# A nanobody against an archaeal DUF211 protein, mutant by mutant

Let's begin with the surface our nanobody covers. It is a largely helical patch on a DUF211 domain-containing protein from Archaea, where valines and tyrosines lie among many acidic side chains, with loops at the edges. Everything I say about structures and binding outcomes comes from computation, not measurement.

Here is the target: MGETTTTVRIRRLVLDVLKPHQPRMDVLAYAVAELAGVNSVNLTRTETDSSTEGIVVTIVGDNLIYKDIENVLRDYGSSIHSVDEVVAGEQIIDSVALPDEEER

And here is the starting nanobody: QVQLQESGGGLVQPGGSLRLSCAASGFPLDYPNMYWVRQAPEKGLEWVSVINVFEDERYYADSVKGRFTVSRDNAKNTLYLQMNSLKPEDAAQYYCAKFRYAGGSLELDVRGQGTQVTVSS

The two are predicted to dock like this:
Amino acid sequence: MGETTTTVRIRRLVLDVLKPHQPRMDVLAYAVAELAGVNSVNLTRTETDSSTEGIVVTIVGDNLIYKDIENVLRDYGSSIHSVDEVVAGEQIIDSVALPDEEER
Amino acid sequence: QVQLQESGGGLVQPGGSLRLSCAASGFPLDYPNMYWVRQAPEKGLEWVSVINVFEDERYYADSVKGRFTVSRDNAKNTLYLQMNSLKPEDAAQYYCAKFRYAGGSLELDVRGQGTQVTVSS
């Protein structure tokens, strides 16, 4: 019975993250993607300077636990600058910036 | 299949040295933080060391600090634990392990079968 009960959870997060140059982007992506409740993750570099990179981390899953994501990022020397998007609900919705949610 | 296999344990005199190896398969060793843990008879699992991917930073339990050194060779996909100045209290089954965050806490994800370290007086 419990497995058929739909629960409101965090389904998508978009984070603005400050990352050191090491470790590599793929290493950090693997670490975030292995968290329980994460289905996929995208890391996109937005800025870089001599010591750090700005990246956008987009995380989609069935049960995103913010503290777990924060802990992984911190373990890899990264910090969350801002939370730019949060989706909570029984289902994931695409693109929340536009009024047309049914567009694919 | 994701697997870890420890080796290099054995019998050593107090003050002696051993080097443990952990061969990883089914995942690249350079992406997760890697741990050494141990279990003595009638005791719980004790954290020994971690090497993280960030510039290969290394951390140790107070009981082994200065005596043990963790390292990894990513080309061989192998983790190592150099154990020097071994004491009777270091005798245990040693495991290399991969952990993950789940529900706000770290939990064991993968470990090997372990390798036995015995220190005889």
């Amino acid at each position: 019975m419990g497995e058929t009960t739909t629960t409101v959870r965090i389904r998508r997060l978009v984070l603005d993250v400050l990352k050191p140059h090491q470790p590599r982007m793929d290493v950090l992506a693997y670490a975030v993607a292995e968290l329980a409740g994460v289905n996929s993750v995208n890391l996109t570099r937005t800025e870089t300077d001599s010591s750090t990179e700005g990246i956008v981390v987009t995380i989609v899953g069935d049960n995103l636990i913010y503290k777990d994501i924060e802990n992984v990022l911190r373990d890899y020397g990264s910090s969350i600058h801002s939370v730019d998007e949060v989706v909570a609900g029984e289902q994931i919705i695409d693109s929340v910036a536009l009024p047309d949610e049914e567009e694919r | 299949q994701v697997q870890l296999q420890e080796s290099g344990g054995g019998l050593v005199q107090p003050g002696g040295s051993l080097r443990l190896s952990c061969a990883a398969s089914g995942f690249p060793l350079d992406y997760p933080n890697m741990y050494w843990v141990r279990q003595a008879p009638e005791k719980g699992l004790e954290w020994v060391s971690v090497i993280n991917v960030f510039e290969d930073e290394r951390y140790y339990a107070d009981s082994v600090k200065g005596r043990f050194t963790v390292s990894r060779d990513n080309a061989k996909n192998t983790l190592y634990l150099q154990m020097n100045s071994l004491k009777p209290e270091d005798a245990a089954q040693y495991y290399c392990a991969k952990f993950r965050y789940a529900g706000g806490s770290l939990e064991l994800d993968v470990r090997g079968q372990g390798t036995q370290v015995t220190v005889s007086s």

Numbering runs sequentially along each chain and follows no antibody scheme. Each mutant is built on and compared with the best design so far, which I call the template.

## 1. Y101E

We start with Y101E, and the modelled interaction gets weaker. Tyr101, in the binder's CDR3, lies against target Asp68, Asn71, Val72 and Asp75, and hydrogen-bonds to Asp75. With glutamate, the binder cannot be placed reliably. The likely reason is that we lose a broad ring and put a negative charge between two aspartates.

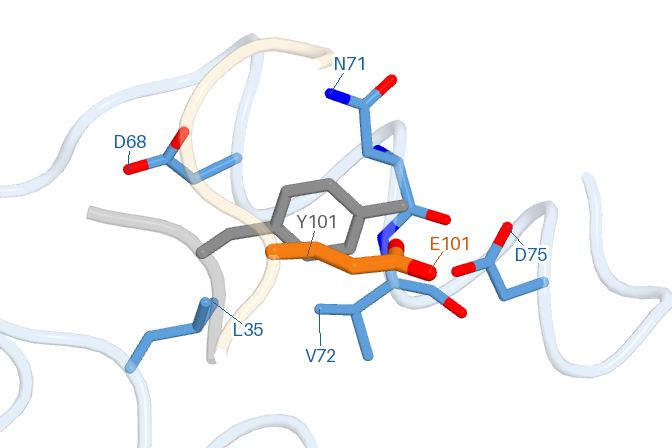
Y101E laid onto the template's pose, with the old side chain gray, the new one orange, and target residues including Asp68 and Asp75 blue. Here and below, any dashes link polar atoms that lie close in one sampled model; some don't hold up in repeat predictions, and the text doesn't count them.

## 2. D30Y/Y31N/P32M

In CDR1, D30Y/Y31N/P32M ranks lower. The template's Asp30 forms a salt bridge with target Arg24, its Tyr31 rests on target Val27 and Tyr30, and its Pro32 grazes target Tyr76. The mutant has no dependable pose. Charge, ring and proline rigidity all go together, so we cannot separate their effects.

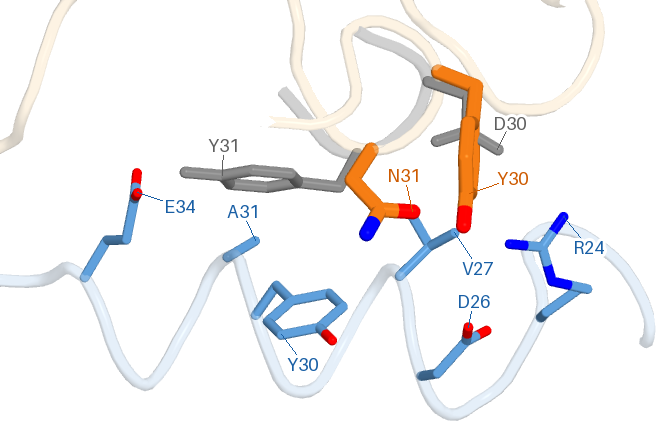
Y31N and D30Y overlaid on the template's pose, near target Arg24, Val27 and Tyr30.

## 3. D30S/F54Y/S105Y

D30S/F54Y/S105Y comes out about level, so the template stays. Binder Ser30 gives up the salt bridge to target Arg24. In CDR2, the ring at 54 keeps target Gln22 and trades Pro20 for Pro23 and Tyr76, while binder position 105 still only brushes target Asp68. Perhaps the salt bridge is dispensable, or perhaps the new packing compensates.

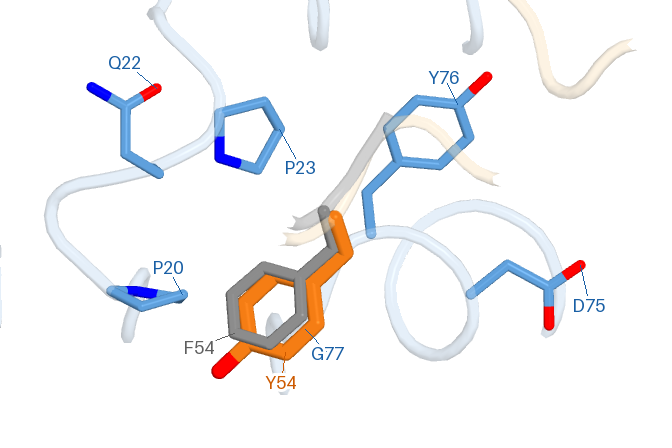
F54Y beside target Pro20, Gln22, Pro23 and Tyr76.

## 4. Y31T

Y31T alone is a predicted loss. Binder Tyr31 covers target Val27 and Tyr30 and makes a backbone hydrogen bond with target Tyr76. Threonine leaves the binding mode uncertain, and I suspect it is too short to span that helical surface.

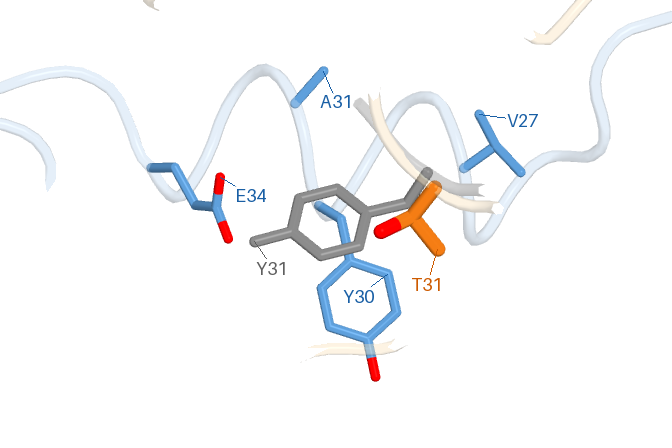
Y31T with target Val27, Tyr30, Ala31 and Glu34.

## 5. N52D/G103N/G104T

N52D/G103N/G104T is expected to be a weaker binder. The template's Asn52 has no consistent partner, but its Gly103 and Gly104 both hydrogen-bond through the backbone to target Asp68. No trustworthy pose emerges for the mutant. Added side chains may obstruct that close approach, though the new acid could also matter.

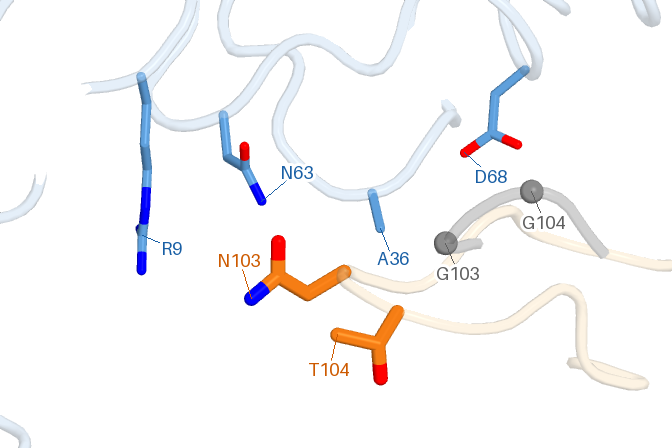
G104T and G103N superimposed on the template's pose, near target Ala36, Asn63 and Asp68.

## 6. N33F

N33F is inferior by the score. Binder Asn33 only skims target Tyr76, yet phenylalanine leaves the complex poorly defined. The old contact explains little; there may be no room for a ring.

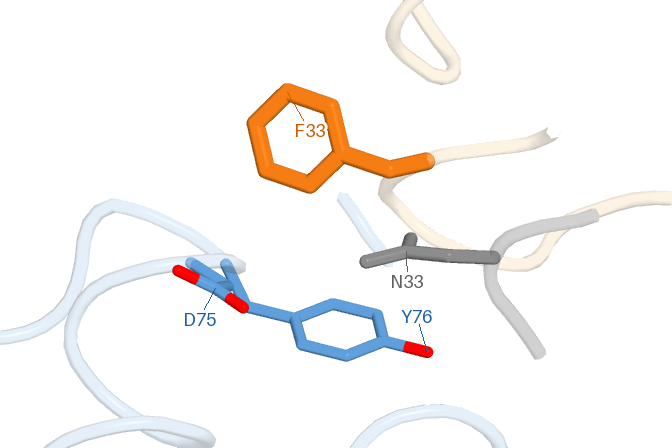
N33F next to target Asp75 and Tyr76.

## 7. Y31D/F54W/G104Q

With Y31D/F54W/G104Q, the modelled interaction weakens. All three binder loops are affected: Tyr31 on target Val27 and Tyr30, Phe54 on target Pro20 and Gln22, and Gly104 at target Asp68. The mutant finds no convincing placement. Losing the ring at 31 is a plausible cause, given Y31T, but it isn't isolated here.

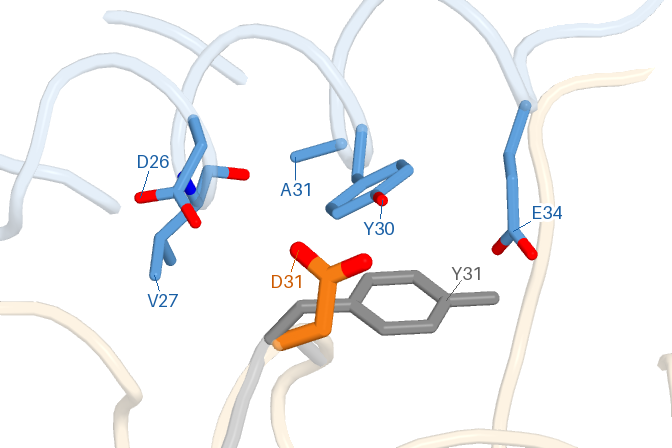
Y31D set onto the template's pose, among target Asp26, Val27 and Tyr30.

## 8. D30N/V53Y/D109T

D30N/V53Y/D109T brings a predicted gain and becomes the template. Binder position 30 exchanges its salt bridge with target Arg24 for a backbone hydrogen bond with Tyr76. Binder Tyr53 touches target Pro23 and Tyr76, where valine also reached Val27. D109T removes an acid close to target Glu34, which may relieve repulsion.

CDR1 rearranges too: Pro32 settles on target Tyr76, Asn33 bonds to target Asp75, and Tyr31 loses its earlier contacts. No single mutation can claim the credit.

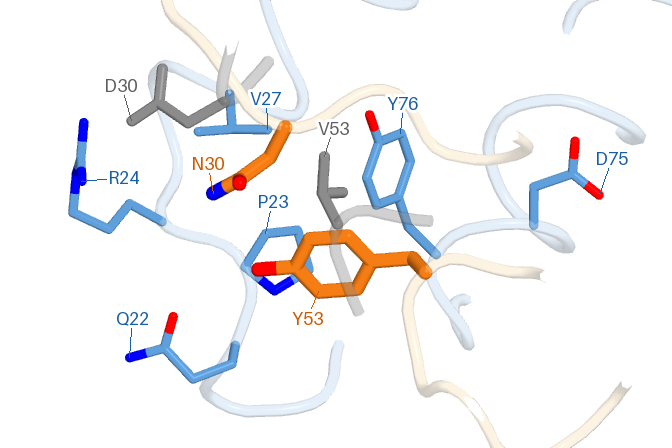
V53Y and D30N with target Pro23, Arg24, Val27 and Tyr76.

## 9. P32L

P32L ranks higher, and we carry it forward. The binder's proline sat against target Asp75 and Tyr76, whereas leucine lies on target Tyr30. Now watch its neighbour: binder Tyr31 regains target Val27 and hydrogen-bonds to Arg24 and Asp26. In return, binder Phe27 leaves target Tyr30, and binder Asn30 loses its backbone bond. Leucine probably both supplies a nonpolar contact and lets the loop reseat.

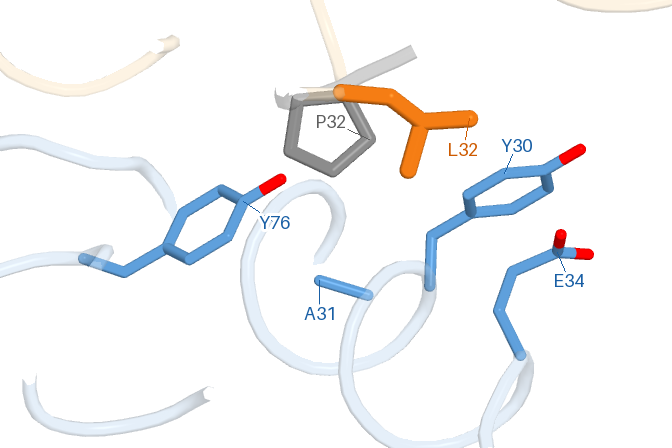
P32L, with the old binder laid onto the new pose, near target Tyr30 and Tyr76.

## 10. Y53V

Y53V makes the modelled interaction much stronger, so valine returns to the template. At this CDR2 position it keeps target Pro23 and Tyr76 but lacks the Val27 contact that tyrosine had in the latest template. Binder Leu32 gains target Ala31, and binder Asn33 loses its bond to target Asp75. The smaller residue may let the loops sit better, which suggests that mutant 8 advanced despite its tyrosine.

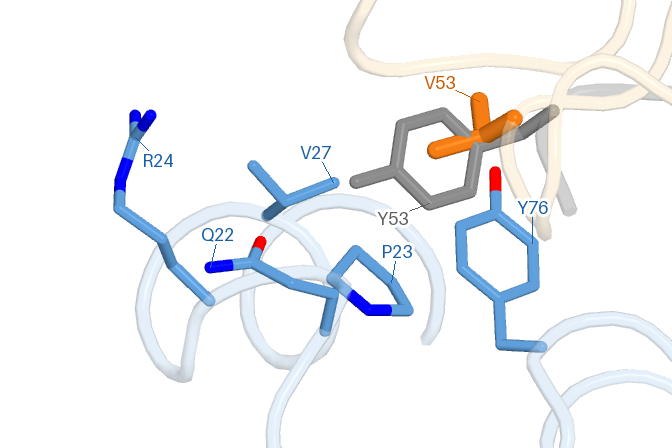
Y53V facing target Pro23, Val27 and Tyr76.

## 11. L32K/Y101F/G103S

L32K/Y101F/G103S gives a large predicted loss, with no reliable pose. Lysine brings charge where binder Leu32 meets target Tyr30 and Ala31. Phenylalanine lacks the hydroxyl for bonding to target Asp75, and serine adds a side chain where the binder's backbone approaches target Asp68. Any of these could contribute.

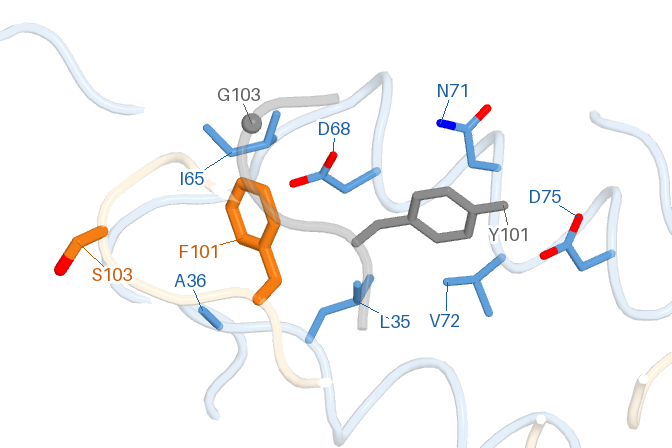
Y101F and G103S overlaid on the template's pose, by target Asp68, Val72 and Asp75.

## 12. N30D/Y31F/N33H

N30D/Y31F/N33H ranks far lower. The binder's two asparagines make only glancing contacts, while its Tyr31 hydrogen-bonds to target Arg24 and Asp26. Phenylalanine keeps the ring but cannot make those side-chain bonds. That is a tempting explanation, but the mutant's pose is uncertain and both asparagines change too.

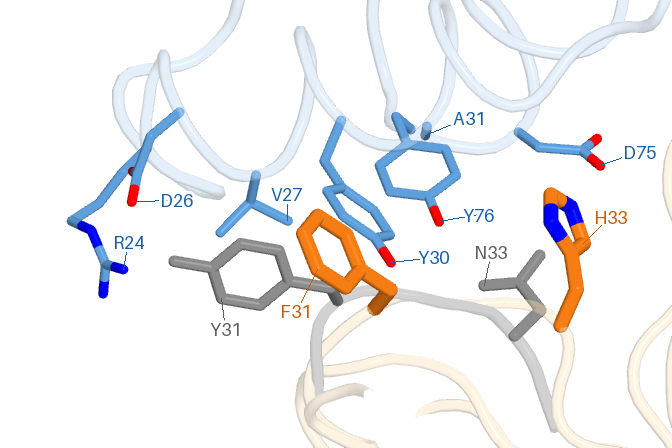
Y31F and N33H placed on the template's pose, with target Arg24, Asp26, Asp75 and Tyr76.

## 13. Y31L/N33Q/G104S

We expect a much weaker binder from Y31L/N33Q/G104S. Leucine offers neither the ring that binder Tyr31 lays on target Val27 and Tyr30 nor its hydroxyl. Glutamine lengthens a side chain near target Asp75, and serine may disturb the backbone bond to target Asp68. Without a credible pose, these remain inferences.

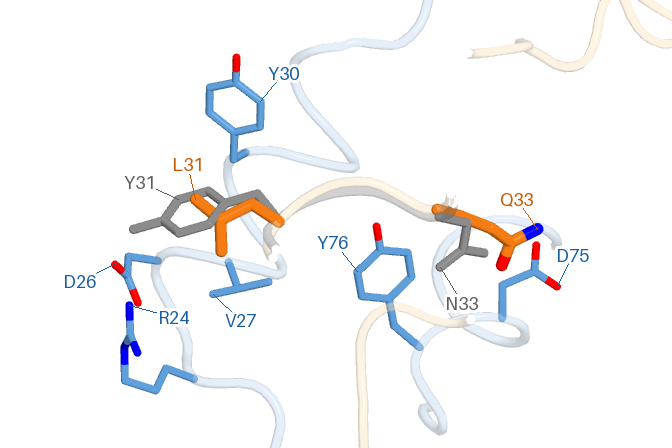
Y31L and N33Q superimposed on the template's pose, near target Val27, Tyr30 and Asp75.

## 14. L32P

L32P is far inferior by the score. Leucine's packing against target Tyr30 and Ala31 gives way to a faint touch on Tyr76. Binder Tyr31 also loses its hydrogen bonds to target Arg24 and Asp26, and new contacts from binder Asn33 and Phe54 don't make up for it. This mirrors mutant 9 and supports the idea that position 32 helps orient its neighbour.

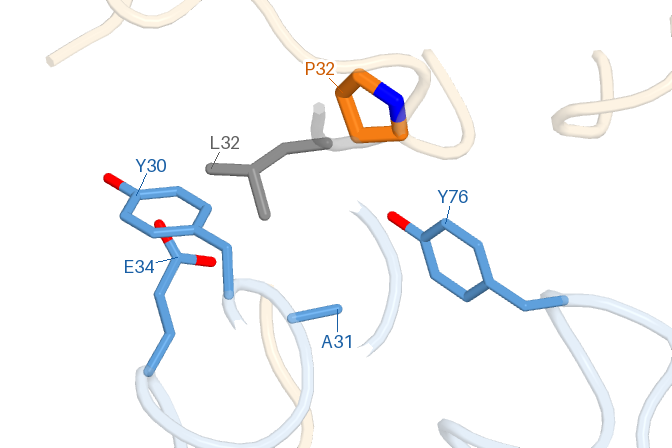
L32P with target Tyr30, Ala31 and Tyr76.

## 15. N30D/Y31W/N33H

For N30D/Y31W/N33H, the modelled interaction gets much weaker, and no clear pose remains. Tryptophan is bulkier than binder Tyr31 and has no hydroxyl to offer target Arg24 and Asp26. But notice that the two lightly contacting asparagines change exactly as in mutant 12, so they could underlie both results.

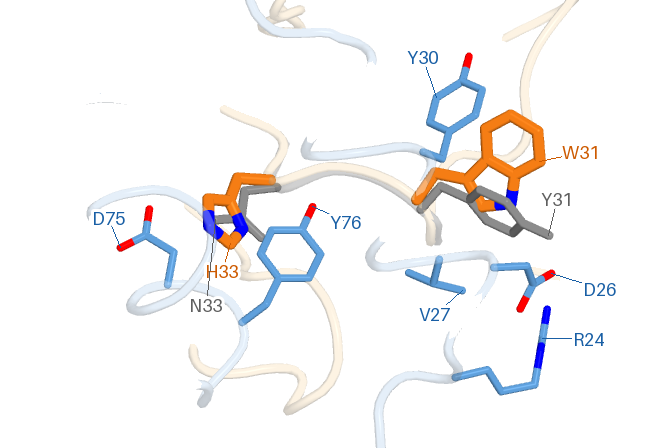
Y31W and N33H laid over the template's pose, beside target Arg24, Asp26 and Tyr76.

## 16. L32Y

L32Y ranks lower. The new tyrosine leans on target Glu34 and hydrogen-bonds to it, replacing leucine's contacts with target Tyr30 and Ala31. Binder Asn33 gains a bond to target Asp75, but binder Val53 loses target Pro23, binder Phe54 moves from Pro20 to Pro23, and binder Tyr31 packs less fully. Extra hydrogen bonds apparently cannot replace a well-fitted nonpolar side chain here.

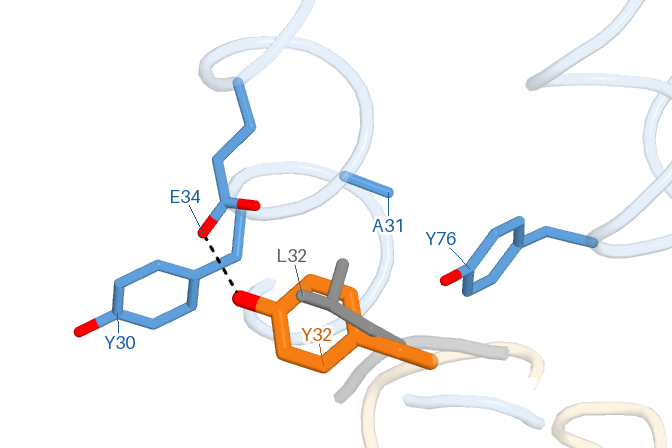
L32Y near target Tyr30, Ala31 and Glu34.

## 17. Y31T

On the present template, Y31T is a large predicted loss. Threonine retains target Val27 and the backbone bond with Tyr76, but no longer reaches Arg24, Asp26 or Tyr30. The pose shifts, taking binder Leu32 off target Tyr30 and Ala31, and binder Arg100 off target Ala36. This single mutation suggests that the tyrosine steadies the wider interface.

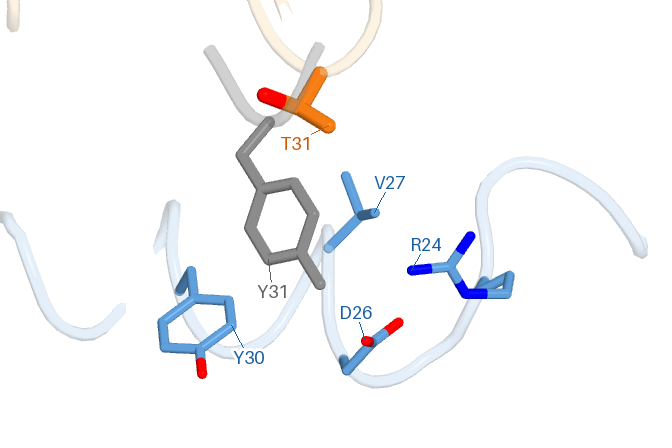
Y31T among target Arg24, Asp26, Val27 and Tyr30.

## 18. N30S/N52Y/S105E

N30S/N52Y/S105E is superior by the score, and all three mutations join the template. Binder Ser30 grazes target Val27 as asparagine did, binder Tyr52 just reaches target Asp75, and binder Glu105 drops a faint contact with target Asp68. Elsewhere, binder Phe27 and Asn33 settle against target Tyr30 and Tyr76, respectively, while binder Leu32 loses target Ala31. The mutated residues' own contacts don't explain the predicted gain, which may be indirect.

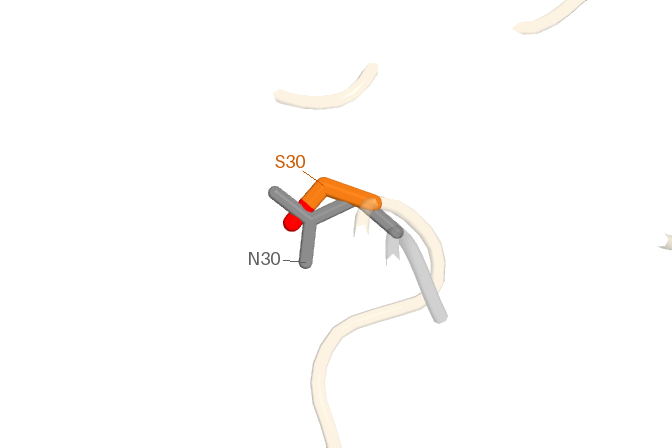
N30S, with no target residue close enough to be drawn.

## 19. K98H/R100Y/G104R

K98H/R100Y/G104R is expected to bind far more weakly. In the template's CDR3, Lys98 forms a salt bridge with target Glu34, Arg100 bonds to that glutamate's backbone and rests on target Ala36, and Gly104 bonds to target Asp68. The mutant cannot be positioned with confidence. It may suffer from losing both positive side chains near Glu34, from crowding at the glycine, or both.

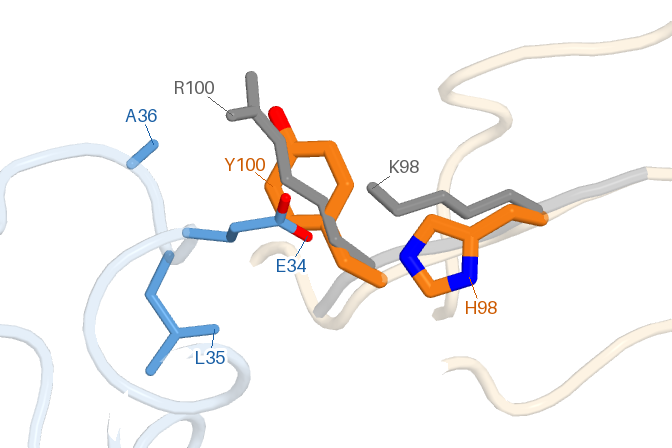
R100Y and K98H overlaid on the template's pose, by target Glu34, Leu35 and Ala36.

## What this target wants

Our best design is mutant 18, which ranks far above the start and has a confidently predicted interface. Relative to the start, it carries D30S/P32L/N52Y/S105E/D109T.

Its sequence is: QVQLQESGGGLVQPGGSLRLSCAASGFPLSYLNMYWVRQAPEKGLEWVSVIYVFEDERYYADSVKGRFTVSRDNAKNTLYLQMNSLKPEDAAQYYCAKFRYAGGELELTVRGQGTQVTVSS

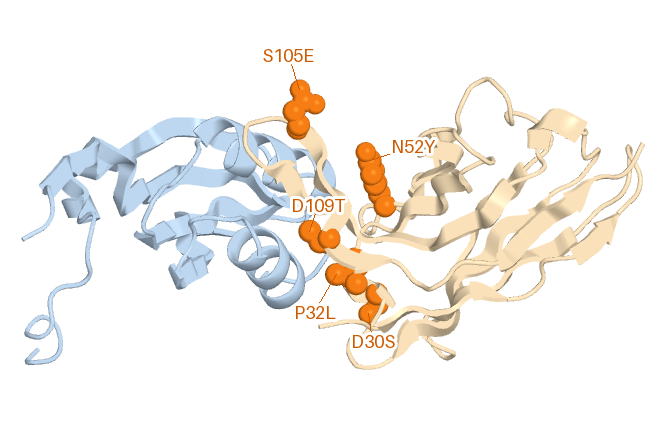
The final complex, with the target pale blue, the binder pale orange, and side chains that differ from the start as orange spheres.

So what do the predictions favor? In CDR1, they favor tyrosine at 31, with its ring on target Val27 and Tyr30 and hydrogen bonds to Arg24 and Asp26. Beside it they prefer leucine at 32, which joins binder Phe27 against target Tyr30. In CDR2, a compact valine at 53 and an aromatic ring at 54 cover the patch formed by target Pro20, Pro23 and Tyr76.

In CDR3, the favored design meets the target's acids with Lys98 and Arg100 at Glu34, Tyr101 at Asp75, and the backbones of Gly103 and Gly104 at Asp68. Of those binder positions, only 101 is tested alone, so hold the others more loosely.

The predictions argue against threonine at binder position 31, proline or tyrosine at 32, phenylalanine at 33, tyrosine at 53 and an acid at 101. More tentatively, they favor leaving both CDR3 glycines in place and keeping negative charge away from target Glu34.